Researcher: The target is a bacterial CMP/dCMP-type deaminase domain-containing protein: MEQKLFQAAKVFMESRYPTGWGGVAALATESGKILISVAPETGNDALSLCMEVGACLEAHKINEKITHSLCICRESEHSNILILTPCGICQERLSYWGGDVLVAVSTAENKLLFKPLRELMPYHWSIVNGVQL

The starting antibody Fv, numbered sequentially along each chain, is: VH: DVQLQESGPSLVKPSQTLSLTCSVTGDPDLVHRLSWIRKFPGNRLEYMGYVLSDEYAIYNPSLKSRISITRDTSKNQYYLDLNSVTTEDTATYYCANTAGTYWGQGTLVTVSA VL: DIVLTQSPATLSVTPGNSVSLSCRASQSIREFLHWYQQKSHESPRLLIKYASTRLSGIPSRFRGRGRGTRFRLSINSVETEDFGMYFCQQSHSSHRTFGGGTKLEIK

Structure prediction before any mutation:
């Protein structure tokens, strides 16, 4: 699944953003579906949405559990593809499906590496309600 | 389409390790998270654990000290190892995807001297 | 562990009548509750996912409802093929658990 998810994101990014900056999120579901989403560039950072949001909302709409999340970007068609750790807001959004969601994380070697979401949020606030992430 | 099939011994002696294989035929992406579930005599189901990836698995806390769930993607096979079995481990063992849409036929394992 | 308590343990019904099966969780599991059917000598079959979503091929006489701690599976006009065991199962926590089951049998 991890390699399939990366290739799906890469192919879409190359098609949707053939030149210049491109950024794509790809999420996998428990049934094996891949959900691709992008975010609009806005002039007001308060209106910015993470690339993952569209796929998160689609997963909820189709009633599918997210199992993997991958976010990639590149500066241009001549640049290496970078893997981005989800931001704190997107980590919280993904936690709806629990700490077992595997998220692709940034590494110094820019390797394709997935970690359980709970490892990114070891002190998640849900513990006060008796729910360990 | 996917088919799951459990295989392994039907009889295991107490204190030995129970080892089962789940073979996947068809599209492996439909079952990329595979679980082991057992049914005891008396119709009680127990979720034993499931694979997240090659590196990570989730285990039932009551089995954590003696269970291992692994996979070999080159063979499209998943493995259950349950150490130090007792007669209380006698059950029908199933593999299934965590979505619950694909199940093996189940295999009865009896633990007896 | 999240404990799921199913009631009644056994439900005897004449075909054509309607029934309701109960599943109660020891803590909130939101909508992460699933219903399975298991007939004699068969593997479990997923009927309802996420409290209320019927799987493809499941007859419309099966309906799920609930959220939080209280859930029900209704079978409107029970047919002879509906007899067997019914289990609820939660996926809210990493350690997934089943209820004790309800046996649906012919009266």
């Amino acid at each position: 699944m991890e390699q399939k998810l990366f290739q799906a994101a890469k192919v879409f990014m190359e098609s949707r953003y053939p030149t210049g900056w491109g950024g794509v999120a790809a999420l996998a579901t428990e049934s094996g579906k891949i959900l691709i989403s992008v975010a609009p560039e806005t002039g007001n950072d308060a209106l910015s949405l993470c690339m993952e949001v569209g796929a998160c909302l689609e997963a909820h709409k189709i009633n599918e559990k997210i199992t993997h999340s991958l976010c990639i970007c590149r500066e241009s068609e001549h640049s290496n593809i970078l893997i981005l750790t989800p931001c704190g807001i997107c980590q919280e959004r993904l936690s709806y499906w629990g700490g077992d969601v595997l998220v692709a994380v940034s590494t110094a070697e820019n390797k394709l590496l997935f970690k359980p979401l709970r490892e990114l949020m070891p002190y998640h606030w849900s513990i006060v309600n008796g729910v360990q992430l | 389409d996917v088919q799951l099939q459990e295989s392994g011994p039907s009889l295991v002696k107490p204190s030995q390790t129970l080892s089962l294989t789940c073979s996947v035929t068809g599209d492996p992406d439909l079952v990329h998270r595979l679980s082991w579930i057992r049914k005891f005599p008396g119709n009680r189901l127990e979720y034993m654990g499931y694979v997240l990836s090659d590196e990570y698995a989730i285990y039932n806390p009551s089995l954590k000290s003696r269970i291992s769930i692994t996979r070999d993607t080159s063979k499209n096979q998943y493995y259950l190892d349950l150490n130090s079995v007792t007669t209380e481990d006698t059950a029908t063992y199933y593999c299934a995807n965590t979505a619950g849409t694909y199940w093996g036929q189940g295999t009865l394992v009896t633990v007896s001297a | 562990d999240i404990v799921l308590t199913q009631s009644p343990a056994t439900l005897s019904v004449t075909p054509g009548n309607s029934v309701s099966l109960s599943c109660r969780a020891s803590q909130s599991i939101r909508e992460f509750l699933h219903w399975y059917q298991q007939k004699s000598h068969e593997s479990p079959r997923l009927l309802i996912k996420y409290a209320s979503t019927r799987l493809s091929g499941i007859p419309s006489r099966f309906r799920g409802r609930g959220r939080g701690t209280r859930f029900r599976l209704s079978i409107n006009s029970v047919e002879t093929e509906d007899f067997g065991m019914y289990f609820c199962q939660q996926s809210h926590s990493s350690h997934r658990t089943f209820g004790g089951g309800t046996k649906l049998e012919i009266k």

Modeller: All structures here are computed, as is every verdict on whether binding rises, falls or holds; none is measured.

Researcher: The first round makes heavy L30->K, light F32->W and light R96->Y. Heavy L30 grazes target E30 and S31, and light F32 rests against target Y96. Light R96 forms a salt bridge with target E30 but sits near the like charge of target K65.

Modeller: This variant is predicted to bind better and becomes the current lead. Light W32 spreads across target K65, Y96 and W97, and light Y96 hydrogen-bonds to K65. Heavy K30 stays peripheral, while heavy H32 gains contact with target E30. A broader ring and less repulsion probably help, though neither swap is isolated.

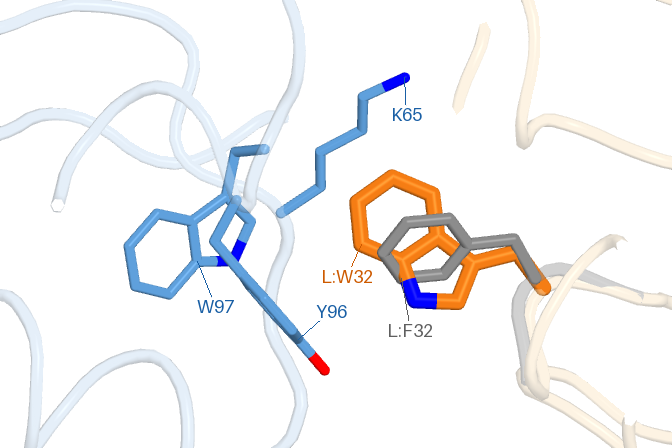
Light F32->W beside target K65, Y96 and W97, with the old side chain gray, the new one orange and target residues blue. In every panel, a dashed line is a polar contact in that particular model; some don't hold up in repeat predictions, and the text doesn't count them.

Researcher: Next come heavy A99->H, light W32->L and light S94->H. Heavy A99 touches target E30, light W32 covers the patch you just described, and light S94 hydrogen-bonds to target D100 and R118.

Modeller: Predicted binding is far worse, and no reliable pose emerges. Leucine offers less surface and the histidines may crowd their sites, but the causes can't be separated.

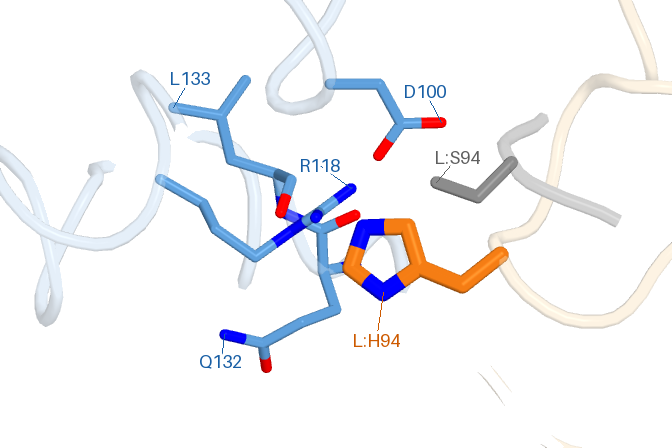
Light S94->H with target D100, R118, Q132 and L133.

Researcher: What about heavy A99->R alone, where the alanine meets target E30?

Modeller: It is predicted to bind far worse. The arginine touches target E30 and S31 without forming a salt bridge. Heavy Y56 gains target E119, but heavy D29 loses its close fit against target M1 and K4. A bulky residue here may disturb the seating of the heavy chain.

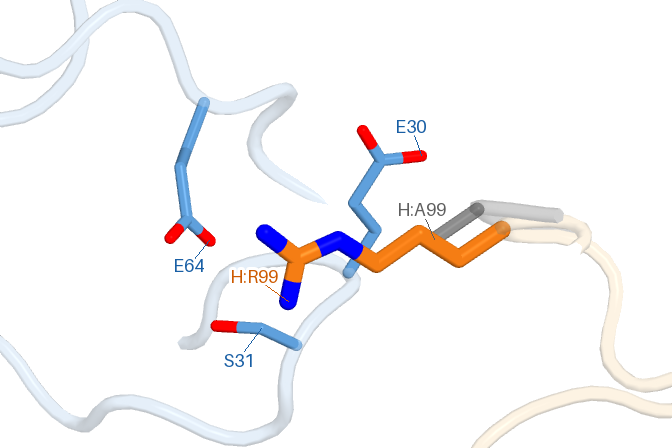
Heavy A99->R with target E30, S31 and E64.

Researcher: Take heavy K30->G, R33->N and L52->G. K30 is marginal, R33 lies against target T67 and hydrogen-bonds to the backbone of target T67 and D100, and L52 leans on D100.

Modeller: The trio is predicted to bind far worse, with no dependable placement. Asparagine is probably too short for those backbone bonds, and glycine gives up the leucine's contact.

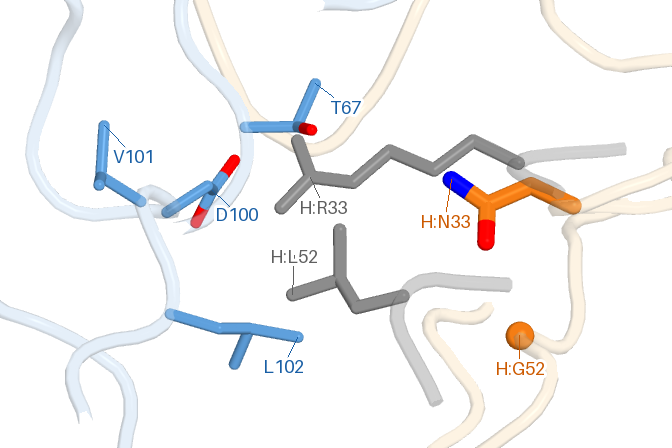
Heavy R33->N and L52->G with target T67, D100, V101 and L102.

Researcher: And heavy H32->Y, heavy R33->I and light W32->I? The histidine touches target M1 and E30 and bonds to the backbone of target T29. The arginine holds the target backbone, and the tryptophan covers target K65, Y96 and W97.

Modeller: Far worse binding is predicted, and the pose is uncertain. Isoleucine can supply neither arginine's hydrogen bonds nor tryptophan's flat face. The tyrosine's share is unknown.

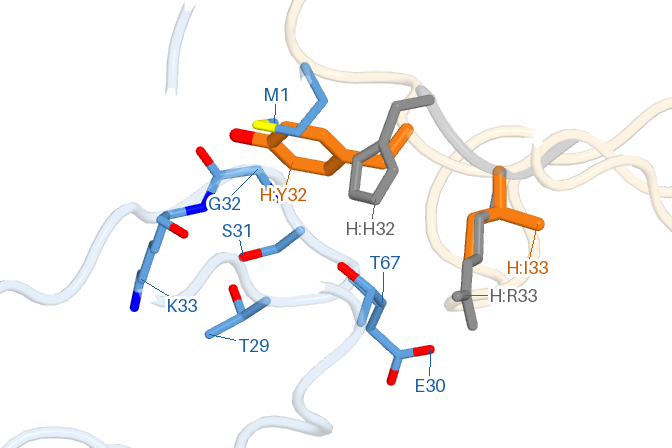
Heavy H32->Y and R33->I, laid onto the earlier design's pose, near target M1, T29, E30 and T67.

Researcher: This round has heavy L52->D, heavy S53->A and light T53->S. The leucine contacts target D100, the serine brushes target E2 and L102, and the threonine now only skims target N63.

Modeller: These are predicted to bind far worse, without a trustworthy pose. Placing aspartate beside the negative target D100 is the likeliest problem, though that is an inference.

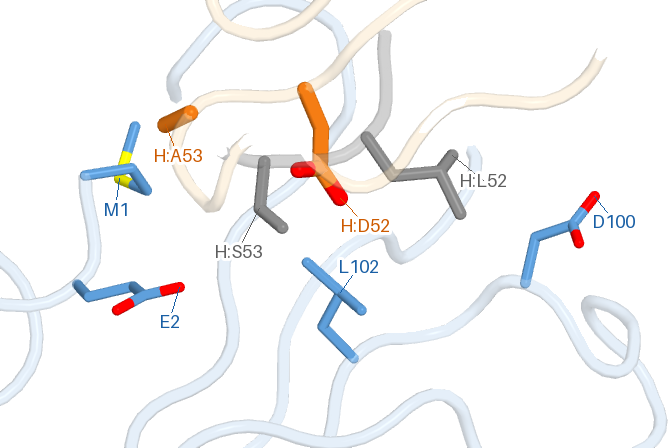
Heavy L52->D and S53->A, laid onto the earlier design's pose, with target M1, E2, D100 and L102.

Researcher: How does heavy R33->K fare by itself, at the position bonded to the backbone of target T67 and D100?

Modeller: Although the charge is kept, it is predicted to bind far worse, and the complex has no convincing arrangement. The site seems to need arginine's guanidinium group, which can donate hydrogen bonds across a wider span than lysine's amine.

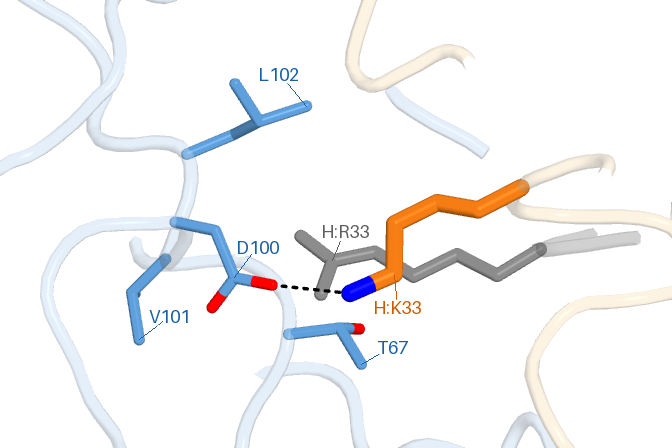
Heavy R33->K with target T67, D100, V101 and L102.

Researcher: Consider heavy D29->T, R33->G and Y56->G. D29 touches target M1 and forms a salt bridge with target K4, and R33 has its backbone partners. Y56 bonds to target K115 and rests on target P116.

Modeller: The prediction is far worse binding, with the pose unresolved. Losing the arginine could suffice, judging by the lysine variant, so we learn little about the other swaps.

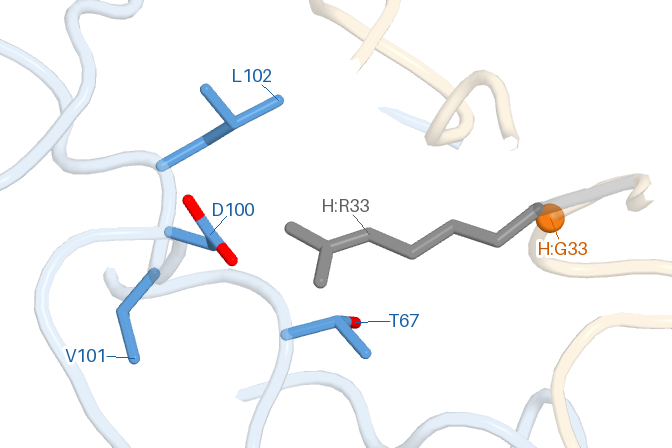
Heavy R33->G, laid onto the earlier design's pose, with target T67, D100, V101 and L102.

Researcher: What happens with heavy D29->Y, Y50->H and L52->N? D29 pairs with target K4, Y50 hydrogen-bonds to target D100, and L52 sits against that same aspartate.

Modeller: This set is predicted to bind far worse and yields no credible pose. Tyrosine cannot keep the salt bridge, and the other swaps may weaken the hold around target D100.

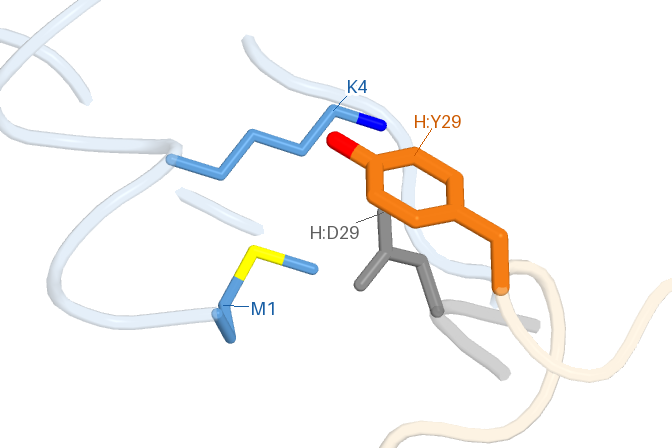
Heavy D29->Y, laid onto the earlier design's pose, with target M1 and K4.

Researcher: Then there is light S91->D. The serine only just reaches target K65.

Modeller: That swap is predicted to bind better and joins the current lead. Light D91 makes a salt bridge and a backbone hydrogen bond with target K65. It also approaches the negative target E30, but the attraction apparently outweighs that repulsion.

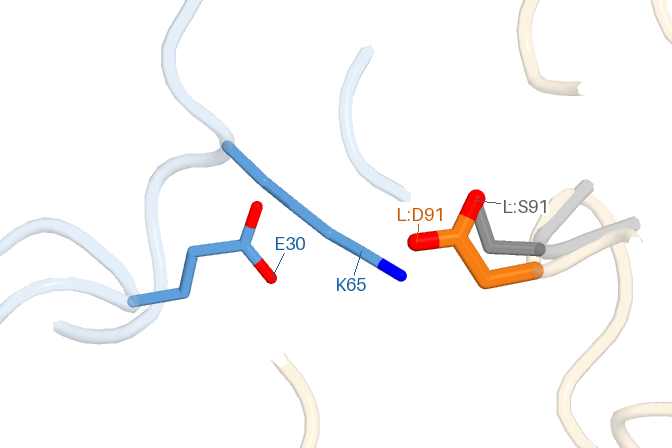
Light S91->D with target E30 and K65.

Researcher: Now heavy Y50->S, heavy Y56->H and light Y96->E. These tyrosines hydrogen-bond to target D100, K115 and K65 respectively, and heavy Y56 also touches target P116 and E119.

Modeller: Together they are predicted to bind far worse, and their placement is unclear. The shorter heavy-chain residues may miss their partners, while glutamate might add too much negative charge near light D91 and target E30.

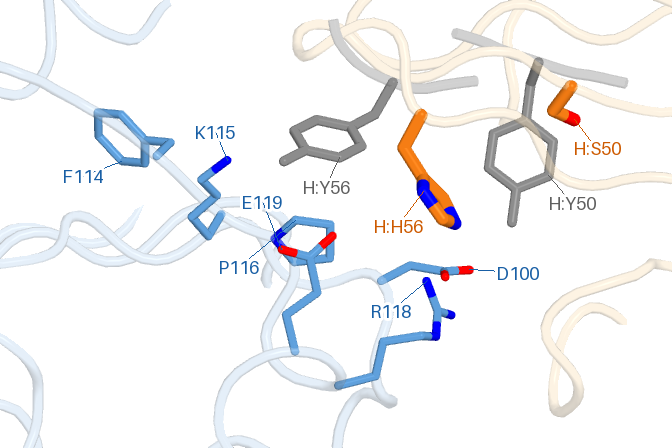
Heavy Y56->H and Y50->S with target D100, K115, P116, R118 and E119.

Researcher: What of heavy I58->A, light R30->Y and light S94->K? The isoleucine contacts target D100, the arginine lies along target Y96 and bonds to its backbone, and the serine links target D100 and R118.

Modeller: Binding is predicted to be far worse. The pose shifts, leaving heavy A58 and light Y30 without stable contacts, while light K94 meets target R118 and Q132. Heavy R33 gains a salt bridge with target D100 but lets go of T67 and nears the positive K65. The new contacts seemingly fail to replace the old network.

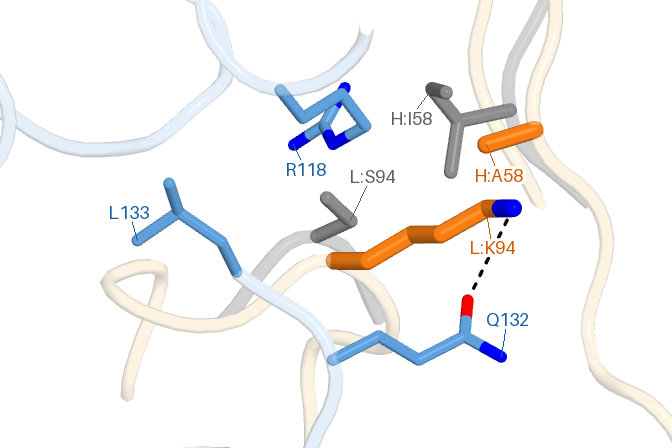
Light S94->K and heavy I58->A, with the old binder laid onto the new pose, near target R118, Q132 and L133.

Researcher: And light Y96->M alone, replacing the tyrosine that hydrogen-bonds to target K65?

Modeller: It is predicted to bind worse. Methionine keeps no lasting contact with the target, which suggests that the tyrosine contributes through its hydroxyl, beyond simply replacing the original arginine's positive charge.

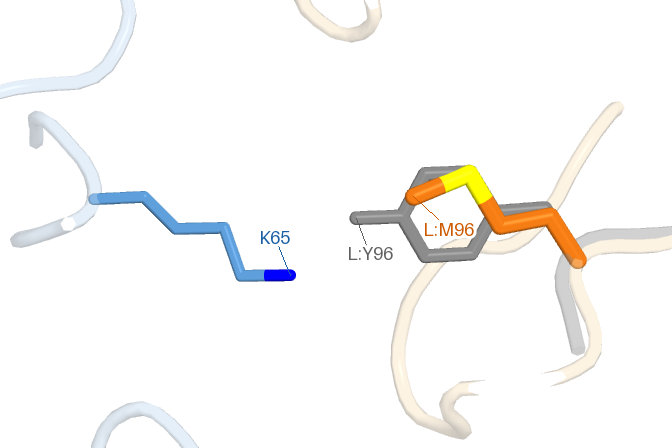
Light Y96->M with target K65.

Researcher: Another round combines heavy D54->E, light Y50->F and light S52->T. Only the tyrosine has consistent contacts, touching target N63 and bonding to the backbone of target K65.

Modeller: The combination is predicted to bind better, so all three swaps enter the current lead. Light F50 rests against target N63 and K65, and light T53 regains a hydrogen bond to N63. Heavy E54 and light T52 stay uninvolved. The tyrosine's bond disappears, as does light D91's backbone bond to K65, so the contacts don't clearly explain the gain.

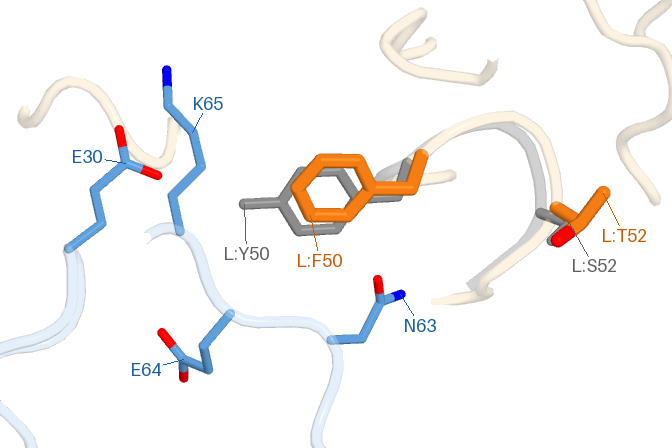
Light Y50->F and S52->T with target E30, N63, E64 and K65.

Researcher: How about heavy L52->Y, light R30->Y and light Y96->W? The leucine touches target D100 and L102, the arginine bonds to the backbone of target Y96, and the tyrosine bonds to target K65.

Modeller: Those are predicted to bind far worse. In a shifted pose, heavy Y52 keeps only target L102, light Y30 touches target Y96 without the bond, and light W96 bonds to target D100 instead. Heavy D29 loses target M1 and K4. The larger rings may force the antibody to reseat.

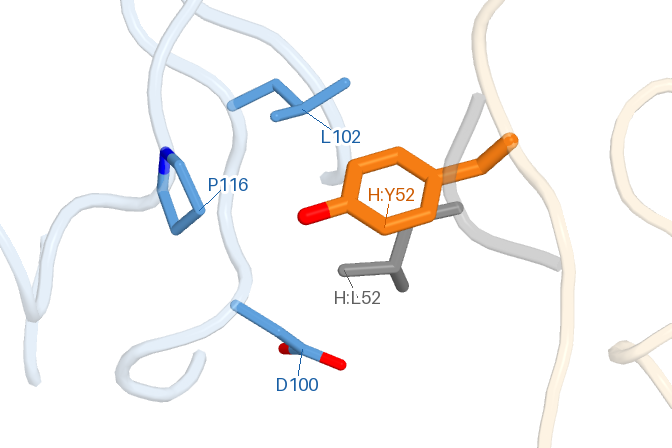
Heavy L52->Y with target D100, L102 and P116.

Researcher: And heavy D29->Q, where the aspartate touches target M1 and pairs with target K4?

Modeller: Glutamine is predicted to bind far worse. It holds no regular target contact, so the lost negative charge probably matters.

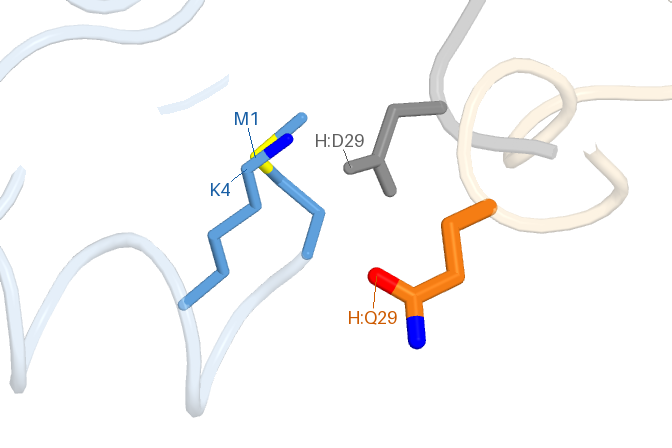
Heavy D29->Q with target M1 and K4.

Researcher: Which design comes out best overall?

Modeller: The current lead, carrying heavy L30->K and D54->E with light F32->W, Y50->F, S52->T, S91->D and R96->Y. It is predicted to bind far better than the start, with a confidently modelled interface. Its sequence is: VH: DVQLQESGPSLVKPSQTLSLTCSVTGDPDKVHRLSWIRKFPGNRLEYMGYVLSEEYAIYNPSLKSRISITRDTSKNQYYLDLNSVTTEDTATYYCANTAGTYWGQGTLVTVSA VL: DIVLTQSPATLSVTPGNSVSLSCRASQSIREWLHWYQQKSHESPRLLIKFATTRLSGIPSRFRGRGRGTRFRLSINSVETEDFGMYFCQQDHSSHYTFGGGTKLEIK

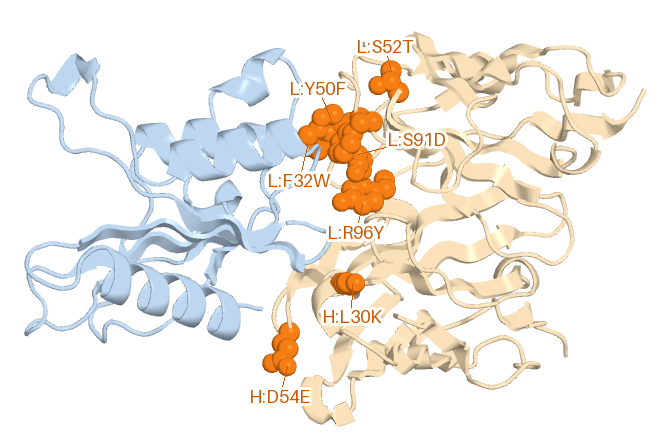
The whole final complex, with the target pale blue, the binder pale orange and side chains that differ from the start as orange spheres.

Researcher: What does this target want from a binder?

Modeller: Single swaps give the clearest guidance. The predictions favor arginine at heavy 33 for the backbone of target T67 and D100, aspartate at heavy 29 for target K4, and a small residue at heavy 99. Target K65 is best served by aspartate at light 91 and tyrosine at light 96.

Grouped swaps give weaker support for broad aromatic surfaces at light 32 and 50, against target N63, K65, Y96 and W97. They also favor keeping heavy Y50, L52 and I58 and light S94 around target D100, heavy Y56 by target K115 and P116, and light R30 by target Y96.

The predictions argue against bulk at heavy 99, a neutral residue at heavy 29 and, more tentatively, negative charge at heavy 52. At heavy 33, even lysine is best avoided.